# Designing a nanobody against a PemK/MazF family toxin

The target is a type II toxin-antitoxin system PemK/MazF family toxin from Nonomuraea.

Target sequence: MRVIQGEIWLADLGDPTGREQGFRRPVLVVSNDGFNTATPVKIVVPLTTTNRGWDNHISVSCDGTGLEKPSWAMVEHVRSVSAQRFTRRIGIAPDEVVREIIDWLTDAL

Starting nanobody, numbered sequentially along the chain: DVQLVESGGGLVQPGGSLRLSCAASESISRSFYMAWYRQGPGEQRELVAVIILPTNTHYADSVKGRFTISRDNAKNMVYLLMSNLRPEDTAVYYCNRGNEDPWGQGTQVTVSS

Predicted structure:
Amino acid sequence: MRVIQGEIWLADLGDPTGREQGFRRPVLVVSNDGFNTATPVKIVVPLTTTNRGWDNHISVSCDGTGLEKPSWAMVEHVRSVSAQRFTRRIGIAPDEVVREIIDWLTDAL
Amino acid sequence: DVQLVESGGGLVQPGGSLRLSCAASESISRSFYMAWYRQGPGEQRELVAVIILPTNTHYADSVKGRFTISRDNAKNMVYLLMSNLRPEDTAVYYCNRGNEDPWGQGTQVTVSS
Repeated sequence: MRVIQGEIWLADLGDPTGREQGFRRPVLVVSNDGFNTATPVKIVVPLTTTNRGWDNHISVSCDGTGLEKPSWAMVEHVRSVSAQRFTRRIGIAPDEVVREIIDWLTDAL
Repeated sequence: DVQLVESGGGLVQPGGSLRLSCAASESISRSFYMAWYRQGPGEQRELVAVIILPTNTHYADSVKGRFTISRDNAKNMVYLLMSNLRPEDTAVYYCNRGNEDPWGQGTQVTVSS
């Protein structure tokens, strides 16, 4: 399955312990295409429809992205996710939004 | 471009341990993730481990529980601690962020009786 940087997928973010039901949530792929091609996992940032007003929650418009509602990328929850957990491709975010998210990730280090 | 130099490989018996090092020519604190890959004879390069923002990690199933990835941003170093090594771990090991940086020469790990 081919996954490219900036794509938005619906993913099952279940607890690896197996004790909690996973939550299906849109995720935005932030790993580069070299990584995505070479690995079964992708590095993603989950999206929420709740605007908390935090600086590290980056706005992702529903216009042109395939999302049904305005959303925010929760940068602090960046994680790896197996592509097998991706259930449906929703769309793709603009490069400018992806760059902003990556800038926040690099600044957090 | 960041230059990456792998070291610490060698010949080891099954069950043995090695620690691989990856030295970066520039600060790796500007990368939110780093990874180790390996390539065995006649095989494609495969992911071994990735570390995302100081401590979030992921491992290939074949090495989970035996390998540990870590990073030291102050020293521009990424490490792979390998324990309980098996012959199938024999490969050239590389560090990278996917295909954005030039690949280094790698470091050869050979596990044989």

All structures and outcomes here come from computation, and none has been measured in the lab.

1. What does H58→Y do in the nanobody's CDR2? Predicted binding is greatly reduced relative to the parent, the best design so far, which stays as it is. The histidine rests against target V41 and S80, whereas the tyrosine variant cannot be placed reliably on the toxin. A larger ring may be hard to accommodate in this particular design, but there are no dependable new contacts to confirm that.

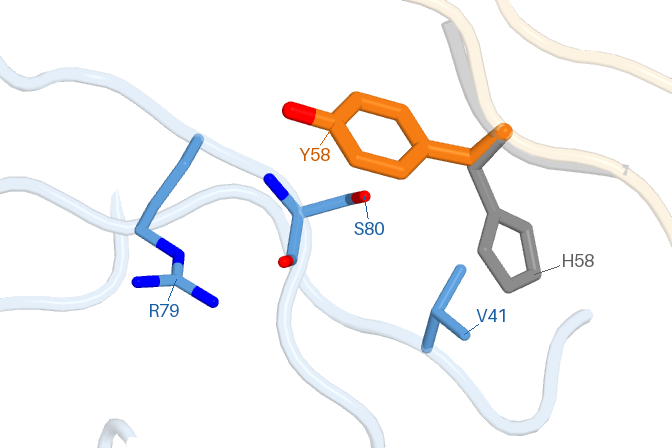
H58→Y overlaid on the parent's pose near target V41, R79 and S80, with the old side chain gray, the new one orange and target residues blue. Throughout, dashed lines are the polar contacts of just the one model drawn; some don't hold up in repeat predictions, and the text doesn't count them.

2. How does T55→S, also in CDR2, fare? It outperforms the parent in silico and takes its place. Neither threonine nor serine keeps a steady contact with the toxin, and nearby nanobody L53 loses its contact with target V78. Removing a methyl group might relax the loop, but the contacts do not explain the gain.

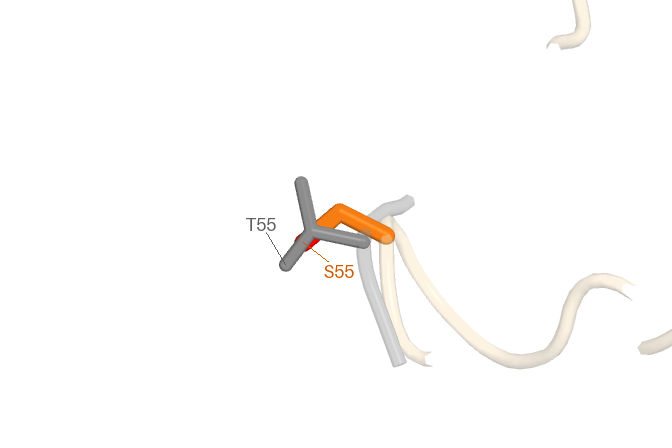
T55→S, with no target residue close enough to draw.

3. What comes of S29→D in CDR1? The change is expected to reduce affinity and is dropped. Serine has no lasting contact with the toxin, while aspartate lies against target L109. A carboxylate is a poor partner for leucine, so the added contact may cost more in lost hydration than it returns.

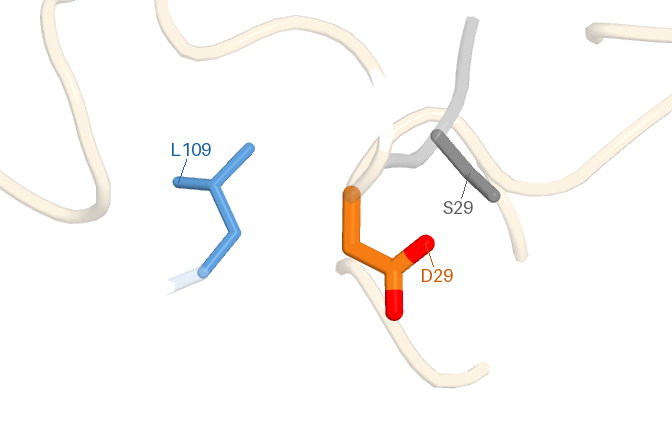
S29→D beside target L109, with the parent overlaid on the new pose.

4. And P54→K in CDR2? Predicted binding is improved, making this the new parent. Proline has no steady partner, but lysine reaches target L109, and nanobody N73 now meets that residue too. Lysine can lay its long hydrocarbon stem along a leucine while keeping its charge in water, which may be the benefit. Releasing proline's constraint on the backbone could also contribute.

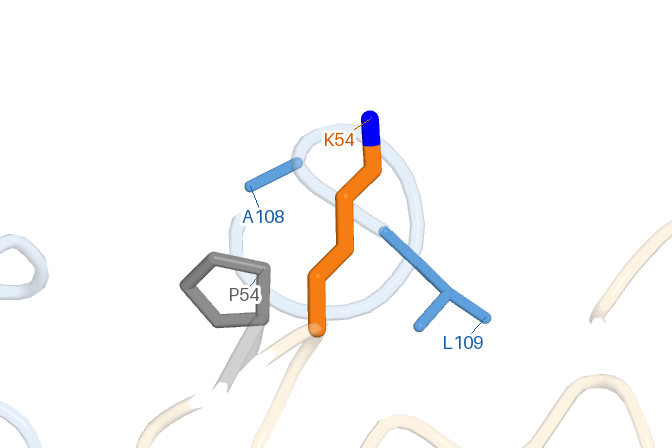
P54→K with target A108 and L109.

5. What happens with V50→E/G98→D, spanning CDR2 and CDR3? By the model, this variant is far less likely to bind, and neither change is kept. In the parent, V50 sits against target F35, and G98 grazes target N32, G34 and F35. The variant has no convincing bound arrangement. Placing acids around an aromatic ring is a plausible cause, though the blame cannot be divided between them.

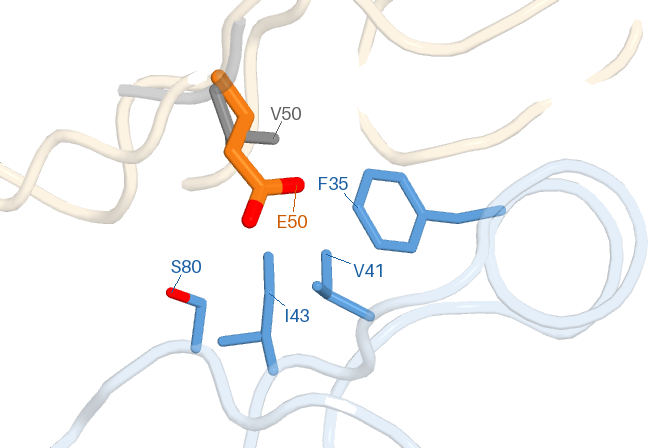
V50→E overlaid on the parent's pose, with target F35, V41, I43 and S80.

6. How does the design respond to Y33→E in CDR1? It underperforms badly in silico, so tyrosine stays. That tyrosine contacts target S31, F35 and I43, and hydrogen bonds to target N32, including its backbone. With glutamate, the model finds no trustworthy pose. A flexible, charged side chain probably cannot replace a ring that both covers nonpolar surface and makes polar links.

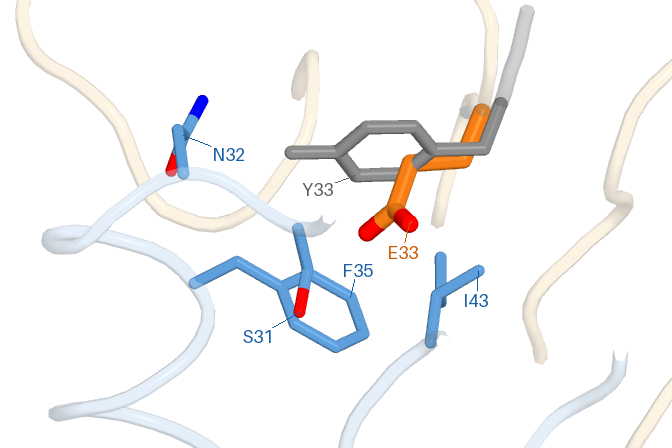
Y33→E overlaid on the parent's pose, with target S31, N32, F35 and I43.

7. What is the effect of F32→M/K54→E? The pair is expected to reduce affinity sharply and is discarded. The parent's F32 nestles against target V30, I102 and L105, while its K54 lies along target L109. How the variant would sit is uncertain. Losing a rigid ring from a hydrophobic patch could be responsible, as could bringing an acid toward leucine, and this step cannot separate the two.

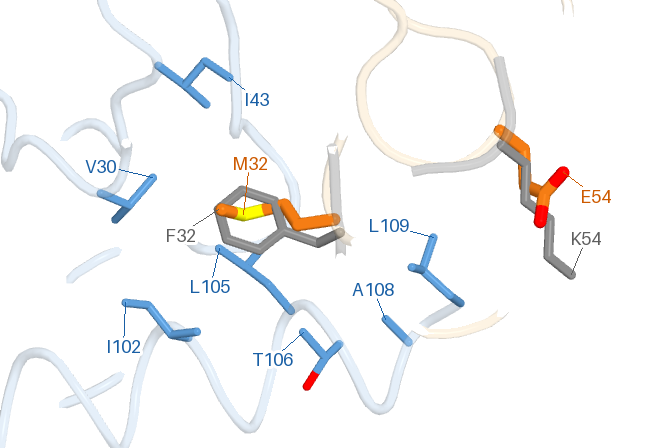
F32→M/K54→E with target residues including V30, I102, L105 and L109.

8. What about F32→L on its own? Predicted binding is greatly reduced, and the parent keeps phenylalanine. Leucine still touches target V30 and L105 but no longer reaches I102, and nanobody N73 parts from target L109. A new salt bridge from nanobody R30 to target D107 and a hydrogen bond from nanobody E100 to target N32 do not compensate. This patch seems to need the reach and shape of the ring as well as its hydrophobicity.

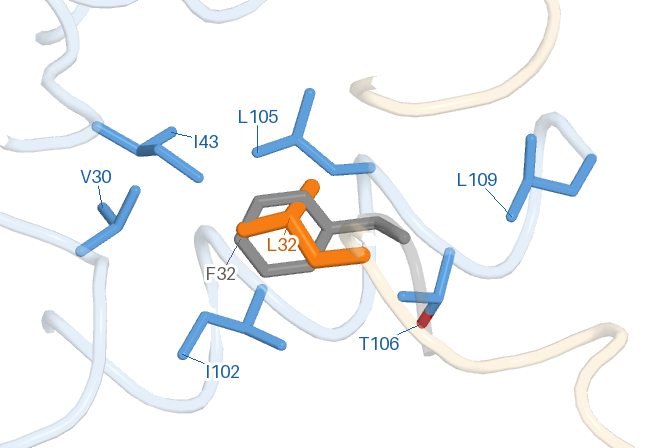
F32→L with target residues including V30, I102 and L105.

9. Where does I52→W in CDR2 lead? The model rates the variant much less likely to bind, so it is set aside. Isoleucine fits among target I43, V78, R79 and S80, mostly strand residues. Tryptophan leaves the complex without a well-defined pose, which suggests that its bulky ring system is too large for a space isoleucine already fills.

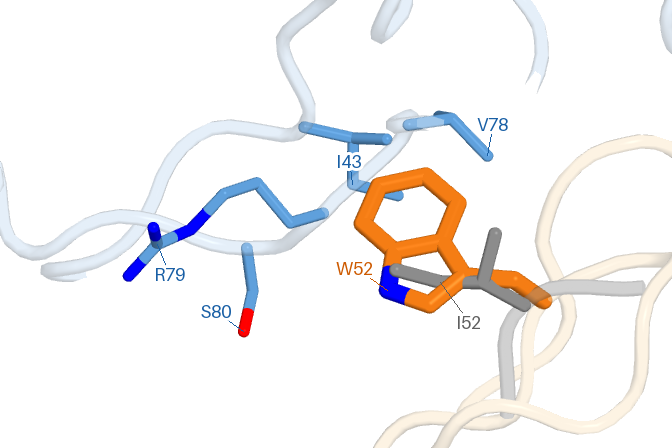
I52→W overlaid on the parent's pose, with target I43, V78, R79 and S80.

10. How does H58→Y/N99→G compare with the parent? It outperforms it in silico, and both changes are carried forward. Tyrosine keeps histidine's contact with target V41 but not S80. In CDR3, asparagine's contact with target G34 gives way to a glycine that only brushes G34 and F35, and nanobody N73 loses target L109. These thinner contacts do not explain the gain. The same tyrosine fares poorly in step 1, so its effect appears to depend on context, whether that means the new glycine or the changes at nanobody positions 54 and 55.

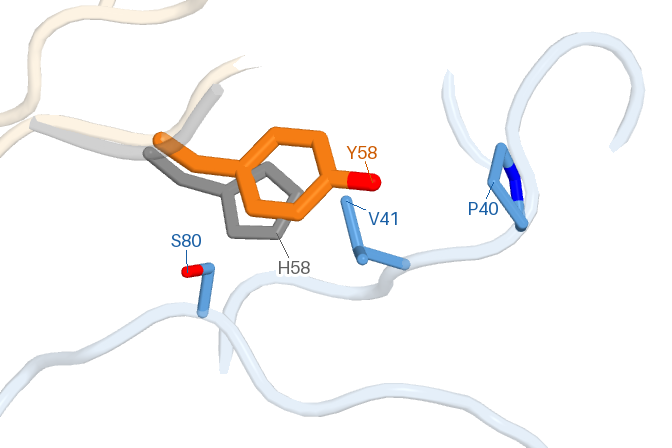
H58→Y with target P40, V41 and S80.

11. What does G98→Y bring to CDR3? It is expected to reduce affinity, and glycine remains. Both residues form a backbone-to-backbone hydrogen bond with target F35. Tyrosine also leans on target N32 and hydrogen bonds to it through its own backbone. The contacts give no reason for the decline, though the loop may prefer a shape that glycine adopts more easily.

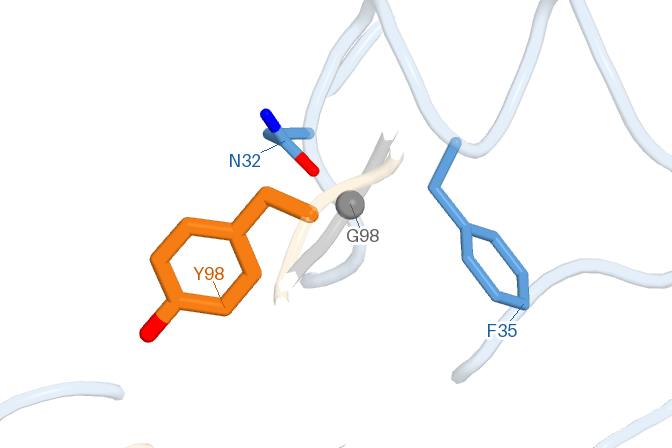
G98→Y with target N32 and F35.

12. Does S31→N in CDR1 make a difference? The variant underperforms in silico and is not kept. Serine and asparagine both just skim target L109, and nanobody R71 gains a contact with that leucine. Nothing in this small rearrangement clearly accounts for the result.

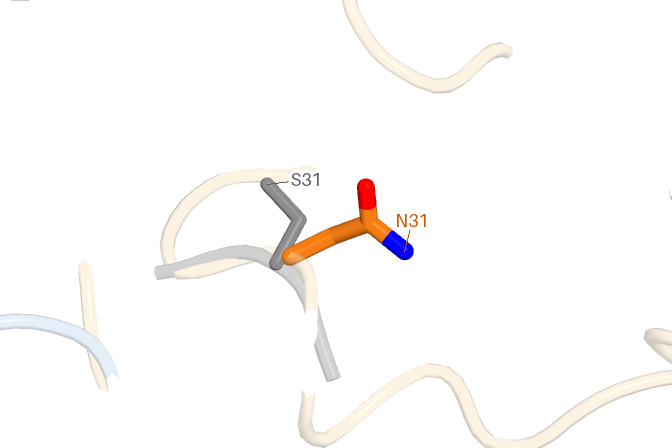
S31→N, with no target residue near enough to show.

13. What follows from E100→Q in CDR3? Predicted binding is reduced, leaving the parent in place. Glutamate lies against target N32 and G34 and hydrogen bonds to the G34 backbone. Glutamine retains only the N32 contact, while nanobody R71 again picks up target L109. Target G34 sits near the start of a helix, where exposed backbone NH groups often welcome a carboxylate, so a neutral amide is probably the weaker partner.

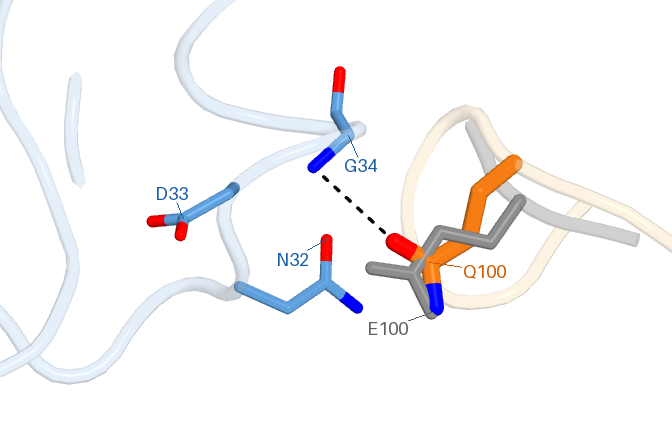
E100→Q with target N32, D33 and G34.

14. How about G99→H next door? Predicted binding is essentially unchanged, and the parent stands. Histidine settles against target G34, which glycine only brushes. Nanobody E100 gains a hydrogen bond to the backbone of target D33 but also comes close to that residue's negative charge. The attraction and repulsion may roughly cancel.

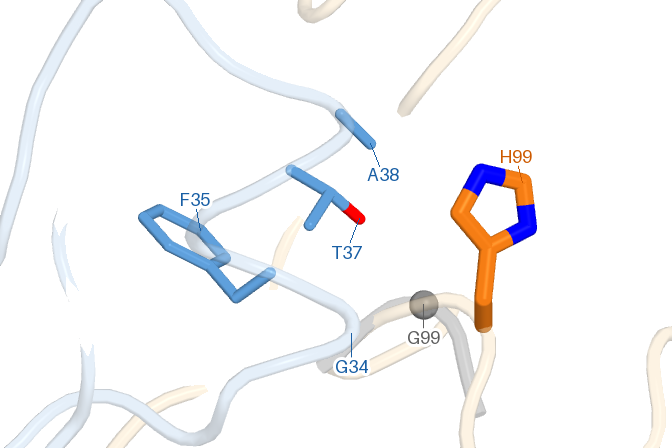
G99→H with target G34, F35, T37 and A38.

15. What does F32→L/Y33→H do in CDR1? The pair makes the design far less likely to bind, by the model, and is dropped. Leucine again misses target I102. Histidine preserves the contacts with target S31, F35 and I43 but loses tyrosine's hydrogen bonds to N32. Elsewhere in the nanobody, R30 forms a salt bridge with target D107, L53 gains target L109, and I52 loses target R79. Since F32→L is already costly alone in step 8, histidine's share is unclear.

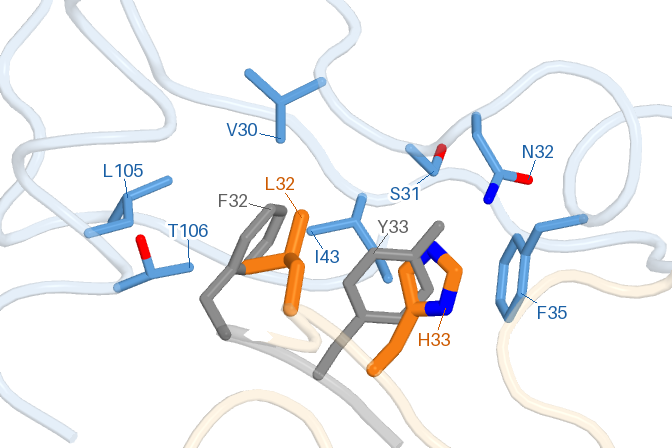
F32→L/Y33→H with target residues including V30, N32, F35, I43 and L105.

16. How does L53→I in CDR2 turn out? It underperforms the parent in silico, so leucine is retained. Leucine touches target V78 and L105, whereas isoleucine keeps V78 and trades L105 for A108 and L109. Nanobody Y33 also loses its contact with target S31. The two side chains are the same size, so branching closer to the backbone probably steers this one into a less favorable fit.

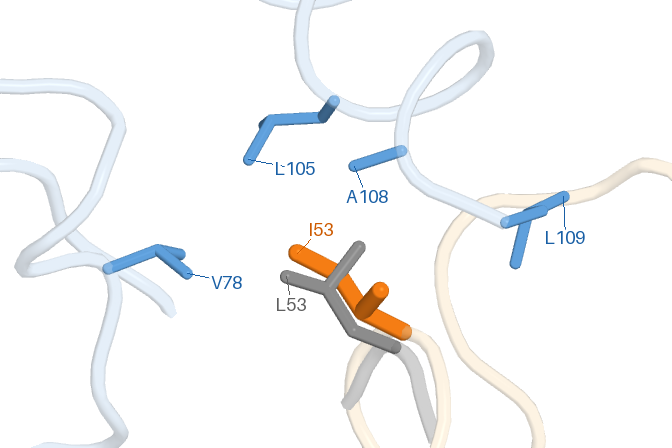
L53→I with target V78, L105, A108 and L109.

17. What is the result of F32→Y/Y33→P? Predicted binding is severely reduced, and both changes are rejected. The parent's F32 and Y33 together cover target V30, S31, F35, I43, I102 and L105, but the variant yields no reliable complex. Tyrosine at 32 would bring a hydroxyl into nonpolar surroundings, while proline at 33 removes the hydrogen-bonding aromatic side chain and restricts the backbone. Either could be at fault.

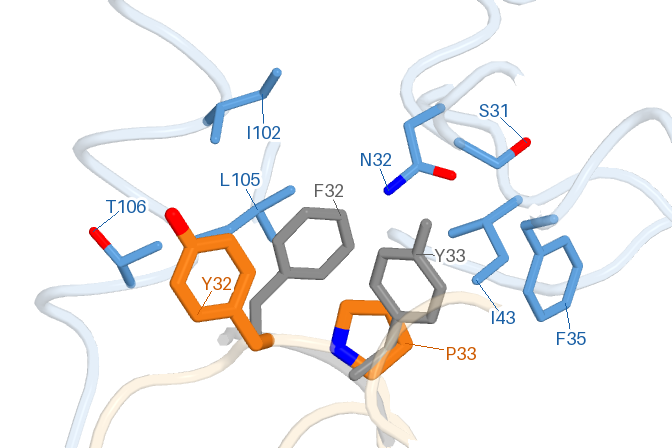
F32→Y/Y33→P with target residues including N32, F35, I43, I102 and L105.

18. And Y33→L alone? This change is expected to reduce affinity greatly, so the parent is kept. Leucine maintains contact with target F35 and I43, and nanobody L53 gains target L109, but the contact with target S31 and the hydrogen bonds to N32 disappear. Together with step 6, this suggests that the position needs both tyrosine's nonpolar ring and its hydrogen bonding.

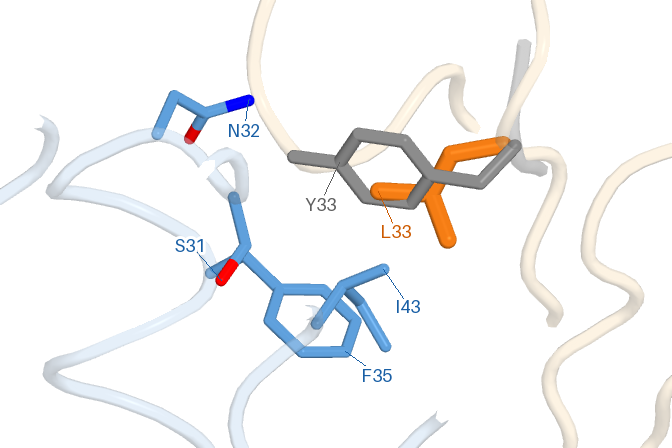
Y33→L with target S31, N32, F35 and I43.

The best design overall is the one from step 10, carrying P54→K/T55→S/H58→Y/N99→G. It far outperforms the starting nanobody in silico, and its interface is predicted with confidence.

Final sequence: DVQLVESGGGLVQPGGSLRLSCAASESISRSFYMAWYRQGPGEQRELVAVIILKSNTYYADSVKGRFTISRDNAKNMVYLLMSNLRPEDTAVYYCNRGGEDPWGQGTQVTVSS

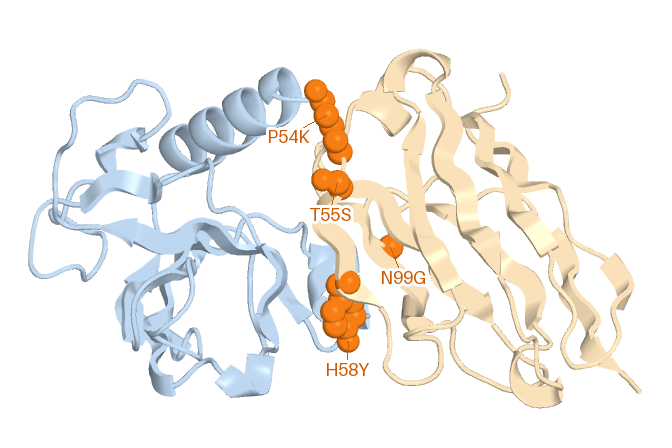
The final complex, with the target pale blue, the nanobody pale orange and the side chains that differ from the start as orange spheres.

So what does this toxin want from a binder? The predictions favor an aromatic pair in CDR1: phenylalanine at 32 to span target V30, I102 and L105, and tyrosine at 33 to cover target F35 and I43 while hydrogen bonding to N32. In CDR2 they favor aliphatic side chains of a particular size and shape, with V50 on target F35, I52 among target I43 and V78 to S80, and L53 against target V78 and L105. Nanobody L47 touches target F35 and T39, and nanobody N56 hydrogen bonds to the backbone of target V78, though neither position is varied here.

Around that core, the model prefers lysine at 54 beside target L109 and serine at 55, and it accepts tyrosine at 58 against target V41 in the company of the other retained changes. In CDR3 it favors glycine at 98 and glutamate at 100, which bond to the backbone of target F35 and G34 respectively, while position 99 takes glycine or histidine about equally well. The predictions argue against replacing either CDR1 aromatic, putting a bulky ring at 52 or 98, neutralizing nanobody E100, or placing acids against the toxin's hydrophobic surface. Extra contacts at the edge are not expected to make up for a poorer fit at nanobody positions 32 and 33.